The target was a metal-sensitive transcriptional regulator. Its site lay mostly on helices, with a nonpolar patch bordered by charged residues and a short loop.

Here is the target sequence: MSRHKRPEVEDRLASIEGHVRAVRKMLQEDRTYPEIVHQVAAVRASLDGVIQVIVDDLVEDCVATGRKGGSVSEAVLELRQVVASSR

And here is the starting design, a 90-residue minibinder: PTEKERRNAAIADFVQQAYLDLIIVMAMYLDGVKDGDKKLQKEAMKLVRKAKKDAKRWRKEYPENKAGRLYTRSMQKIVKKVEEVWDERQ

The two are predicted to dock like this:
Amino acid sequence: MSRHKRPEVEDRLASIEGHVRAVRKMLQEDRTYPEIVHQVAAVRASLDGVIQVIVDDLVEDCVATGRKGGSVSEAVLELRQVVASSR
Amino acid sequence: PTEKERRNAAIADFVQQAYLDLIIVMAMYLDGVKDGDKKLQKEAMKLVRKAKKDAKRWRKEYPENKAGRLYTRSMQKIVKKVEEVWDERQ
């Protein structure tokens, strides 16, 4: 089963890694805690975006399987597990 | 936690539950397609249309609830995909 969005997930995670490094540098430069928290919140939002891409990919897989007349039960279980874990 | 934080968490919770329910509705629809069960397909589509309306309404009612916006956006994507399959088959 193809995972068409894995390269996008990887790219987004690489960008987030750079963002986290920048936040660490802000701490080393004595930036204020409000400034740091603002950036940490942005990192969290970016990670939520990564989860969204994964969910989109799993939905696409589920629909593609169903269109071909295949059983979707495994894909649905995986999708539900991912959604439940994202809290 | 503040009253606002409790309310925001409660909103996120019920929206997430609706989102999980919609995943089951998508499975219901796709099983109906697999089995040639037109009654099941139609019943699932009624629930998809309800979820579509709910997601749209909740985005307007809770515009600053980040988790709710994430879940309703995902709901909208599922709705769009199921509608595409339904429309192709008409």

Binder helix 1 lay along the target's C62, V72, V76, L79 and V83, while helix 3 ran from target D48 past V59 to R67. Every structure and outcome here was computed, and none was confirmed by experiment. Each round edited the incumbent, the best design so far.

Round one was K77F, and the predicted call was far better. On helix 3, lysine had formed a salt bridge with target D56. Phenylalanine lay across D56, V59 and E60, and that broader cover probably outweighed the lost charge pair. The edit was kept.

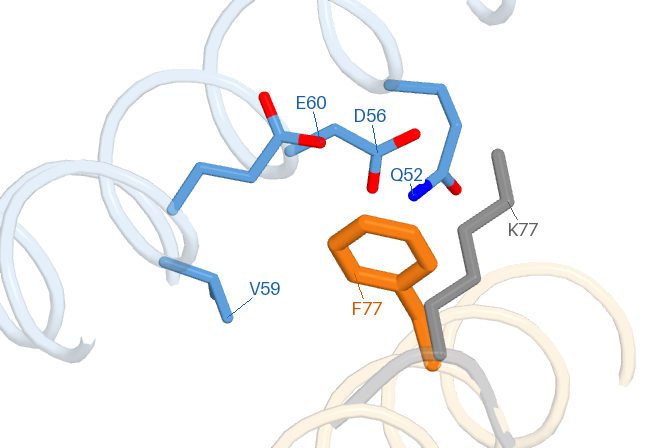
K77F, with the old side chain gray, the new one orange, and target Q52, D56, V59 and E60 blue. Throughout, dashed lines are the polar contacts of just the one model drawn; the text counts only contacts that most of the models share.

The L20Y variant seemed, in the prediction, to bind less strongly than the incumbent. This helix 1 leucine had rested on target V83, whereas tyrosine, perhaps too bulky there, found no steady partner.

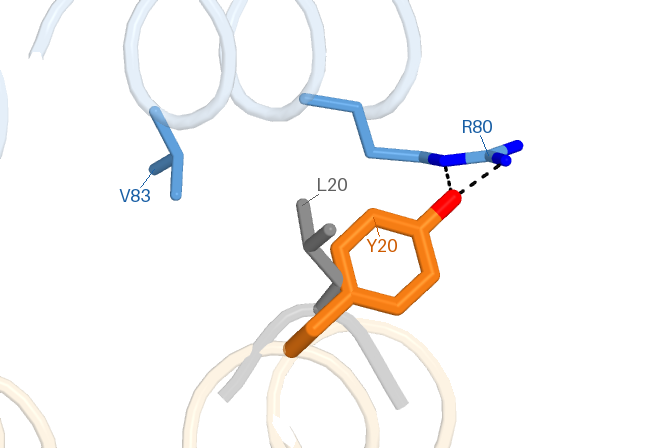
L20Y beside target R80 and V83.

When D13L+L30M was introduced into helix 1, predicted binding weakened. Position 13 lost its salt bridge to target R87. Methionine at 30 kept target V63, G66 and V72 but traded C62 for R67. Either change could have been responsible.

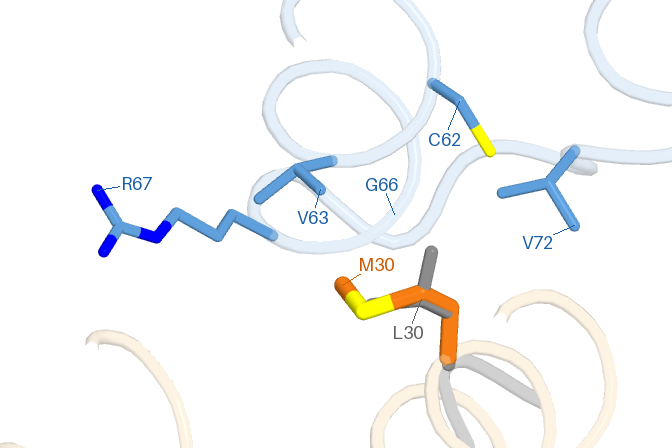
L30M among target C62, V63, G66, R67 and V72.

An edit on each contact helix, D31L+I78R, greatly weakened modelled binding. Binder D31 had only grazed target V72, while I78 sat against target V59. The variant could not be placed reliably, so the cost of putting a charge against valine remained a guess.

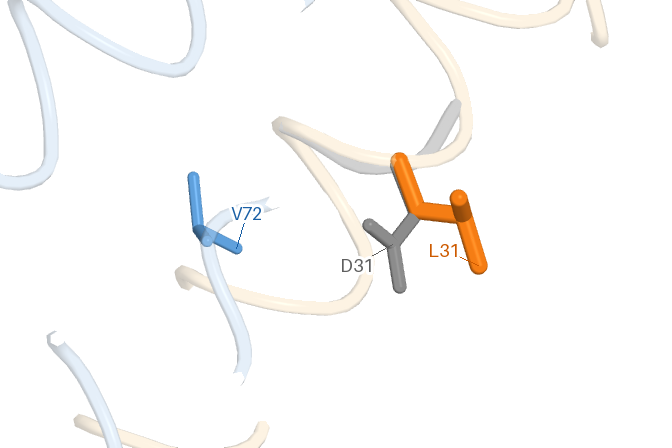
D31L near target V72, with the variant laid onto the incumbent's pose.

For I24K+L30V, the computed call was far worse. Lysine at 24 still touched target R80 but brought like charges together, and the shorter valine at 30 lost target C62 and V63. Repulsion and thinner packing may both have hurt.

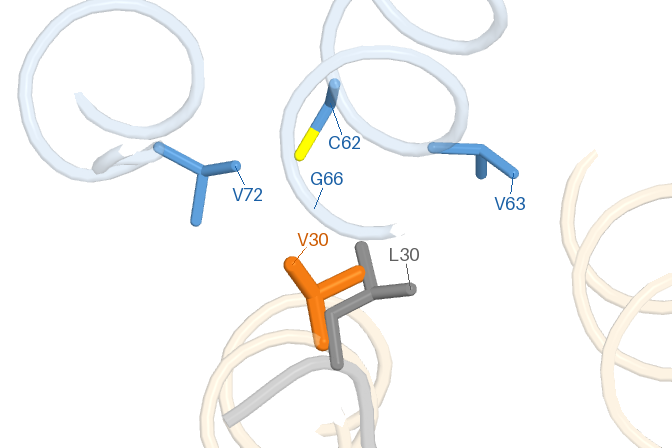
L30V with target C62, V63, G66 and V72.

The K34L variant was predicted to bind less strongly than the incumbent. Both side chains reached from helix 1 to G69 in the target's loop, so the contacts did not explain the loss.

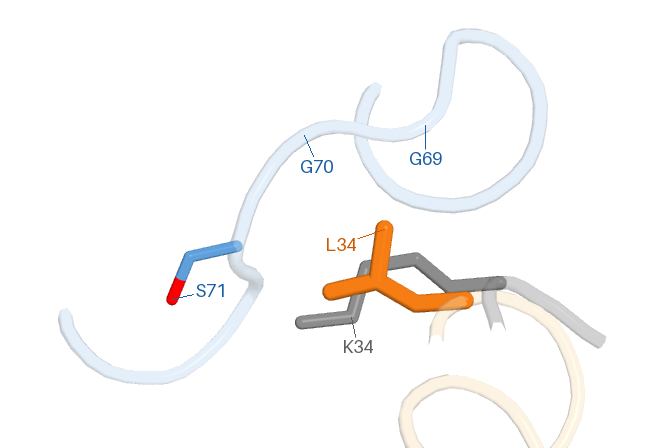
K34L beside target G69, G70 and S71.

When M26I+A27L went in, expected binding fell sharply. Methionine had rested on target C62, and alanine had just brushed target V72 and V76. Leucine may have crowded that space, but no dependable pose emerged to show it.

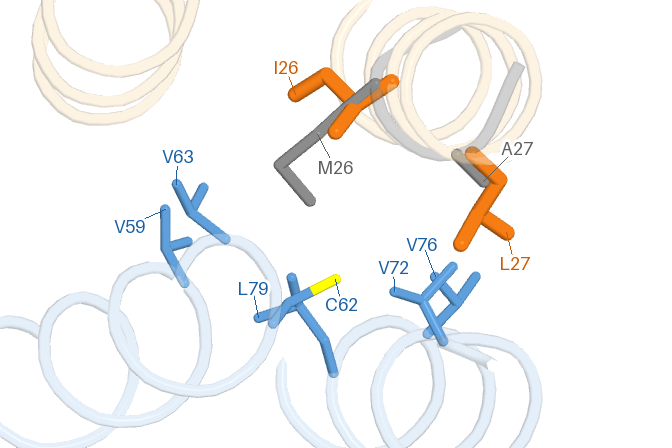
M26I+A27L laid onto the incumbent's pose, with target V59, C62, V63, V72, V76 and L79.

A polar substitution, L30N, greatly weakened predicted binding. Leucine had nestled among target C62, V63, G66 and V72. The variant's placement was uncertain, but asparagine is similar in size, which suggested that this patch needed a nonpolar partner.

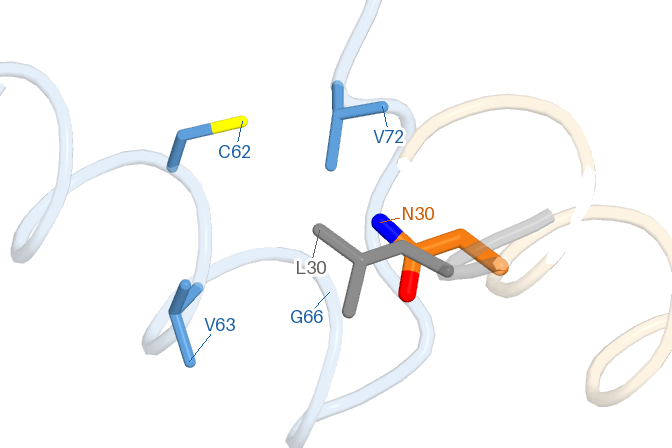
L30N overlaid on the incumbent's pose, near target C62, V63, G66 and V72.

For I23W+L70Y, the modelled call was worse. Tryptophan on helix 1 kept target L79, left R80 and reached across to L58 and V59. On helix 3, position 70 moved from target D48 to Q52. Other contacts shifted too: binder L20 exchanged target V83 for A84, and binder L30 lost target C62. The larger rings may have displaced their neighbours.

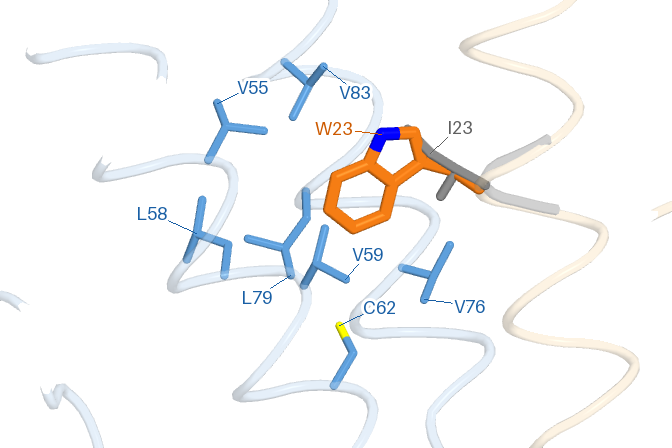
I23W among target V55, L58, V59, C62, V76, L79 and V83.

The K81F variant appeared, by computation, to bind far less strongly than the incumbent. This helix 3 lysine had lain against target V59 and E60, plausibly suiting the first with its carbon chain and the second with its charge. Phenylalanine offered no charge, and its contacts could not be assigned with confidence.

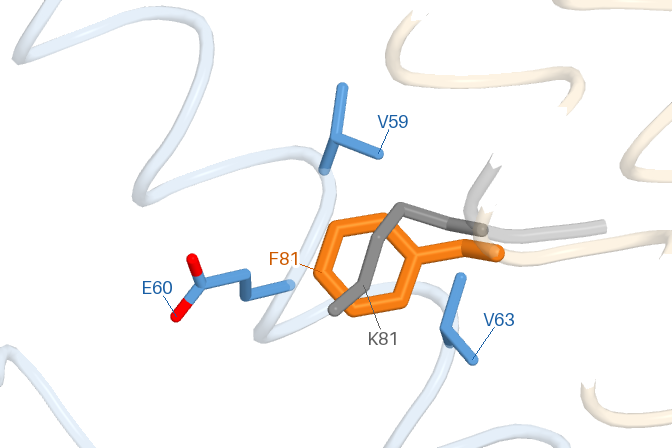
K81F superimposed on the incumbent's pose, with target V59, E60 and V63.

When M26W+V85W was introduced, predicted binding dropped steeply. The original residues had touched target C62 and R67, respectively. Either tryptophan might have been too large, though there was no trustworthy pose to check.

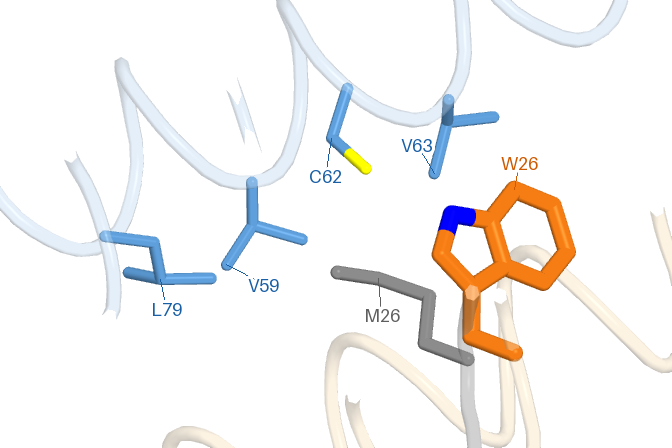
M26W laid onto the incumbent's pose, near target V59, C62, V63 and L79.

A pair spanning both contact helices, L30F+K66R, strengthened computed binding. Phenylalanine at 30 gave up target C62 but still covered V63, G66 and V72. Arginine at binder position 66, like the lysine before it, sat near the positive target R44, but it also leaned on that residue and formed a salt bridge with target D48. The ring, the bridge or both could have helped, and both edits were carried forward.

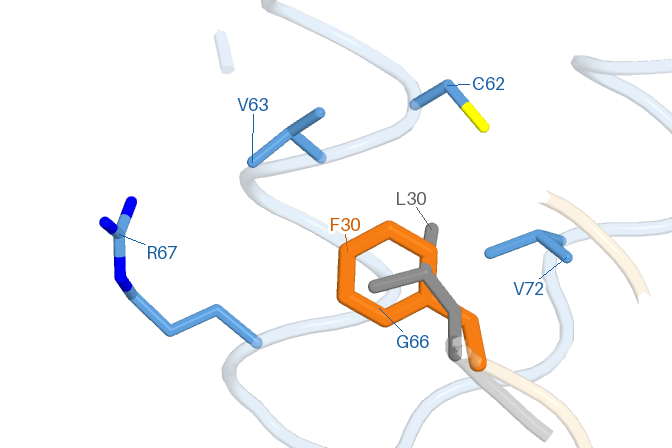
L30F with target C62, V63, G66, R67 and V72.

For D13Y+A27V, the predicted call was worse. Tyrosine gave up the salt bridge to target R87 without a steady replacement. Valine at 27 touched target V72 as well as V76, yet binder L20 and I24 lost their packing against target R80. The missing bridge or a nudged helix 1 could have accounted for the result.

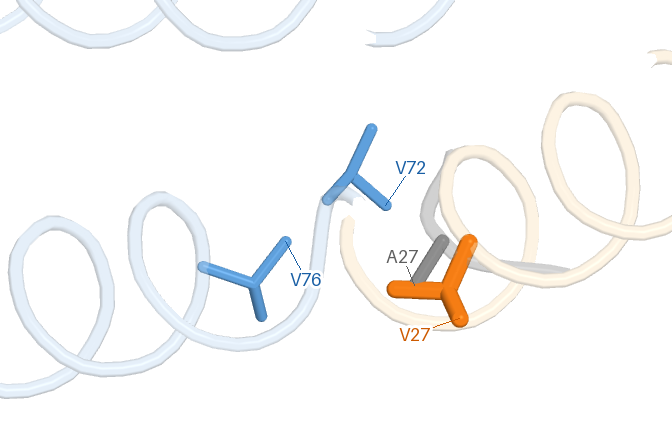
A27V beside target V72 and V76.

The Y19L+A67L variant was expected to bind more strongly than the incumbent. Leucine at 19 preserved the contact with target V83. On helix 3, alanine 67 had lacked a steady partner, whereas leucine reached target R87. Binder I23 and R73 also gained packing on target V76 and Q52, respectively. The added packing probably helped, though neither edit was tested alone. Both joined the incumbent.

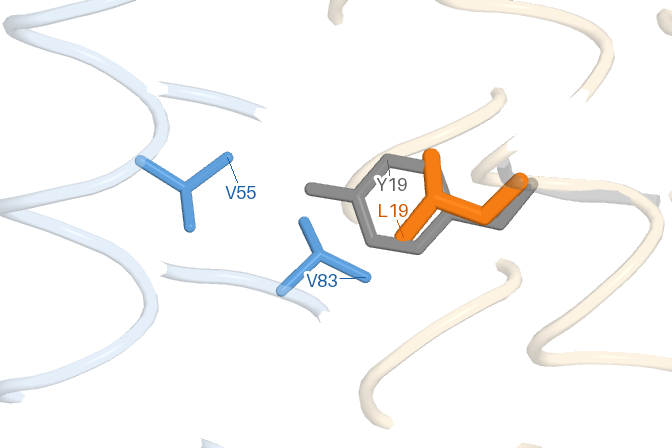
Y19L near target V55 and V83.

When K34H was introduced, modelled binding was essentially unchanged. Histidine stayed on the target's loop, keeping G69 and swapping S71 for G70. Binder Q16 lost its hold on target R87 at no evident net cost. The incumbent stood.

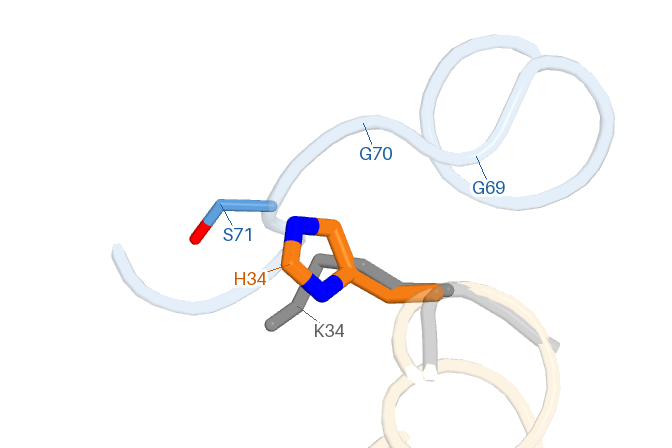
K34H with target G69, G70 and S71.

A polar edit on helix 1, I23N, left predicted binding about where it was. Asparagine retained target L79 and R80 but lost V76 and V83, while binder V85 picked up target R67. The contacts did not make clear why this was tolerated, and the edit was not kept.

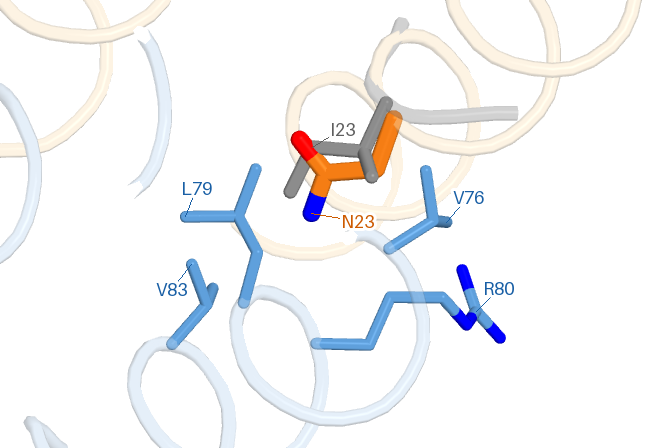
I23N among target V76, L79, R80 and V83.

For M26I+V85Q, the computed call was no real difference. Isoleucine at 26 only skimmed target C62 and L79, while glutamine at 85 settled against target V63 and R67, which valine had hardly reached. The effects may have cancelled, and the incumbent stayed. This tolerance of M26I pointed toward A27L in the earlier loss, although the surrounding sequence differed.

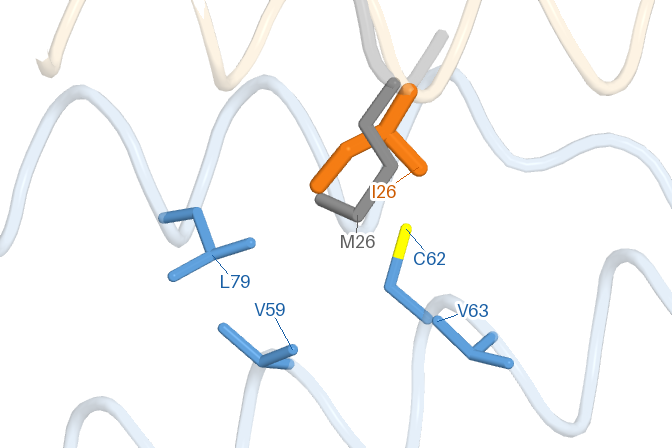
M26I beside target V59, C62, V63 and L79.

The best design overall thus carried Y19L+L30F+K66R+A67L+K77F. It ranked far above the start in predicted binding, with a confidently modelled interface.

Here is its sequence: PTEKERRNAAIADFVQQALLDLIIVMAMYFDGVKDGDKKLQKEAMKLVRKAKKDAKRWRKEYPENRLGRLYTRSMQFIVKKVEEVWDERQ

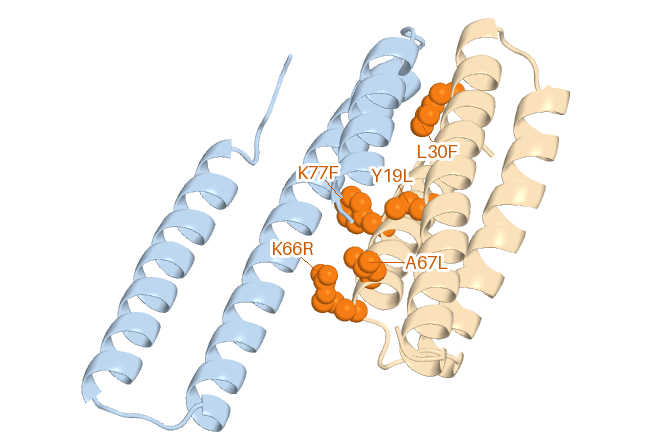
The whole final complex, with the target pale blue, the binder pale orange and side chains that differ from the start as orange spheres.

So what did this target want from a binder? On helix 1, the predictions favored a substantial nonpolar residue at 30, phenylalanine or leucine, against target V63, G66 and V72. They also favored leucines at 19 and 20 against target V83, a small alanine at 27, and aspartate at 13 opposite target R87. Position 34 accepted lysine or histidine, and 23 tolerated asparagine.

On helix 3, the clearest preference was phenylalanine at 77, across target D56, V59 and E60. Around it, the best model had isoleucine at 78 on target V59, lysine at 81 by target E60, arginine at 66 by target D48 and leucine at 67 on target R87.

Single edits argued against tyrosine at 20, asparagine at 30, leucine at 34 and phenylalanine at 81. Less firmly, because the edits came in pairs, the predictions discouraged removing the acid at 13, placing positive charge at 24 or 78, enlarging 27, shrinking 30, or putting tryptophan at 23, 26 or 85.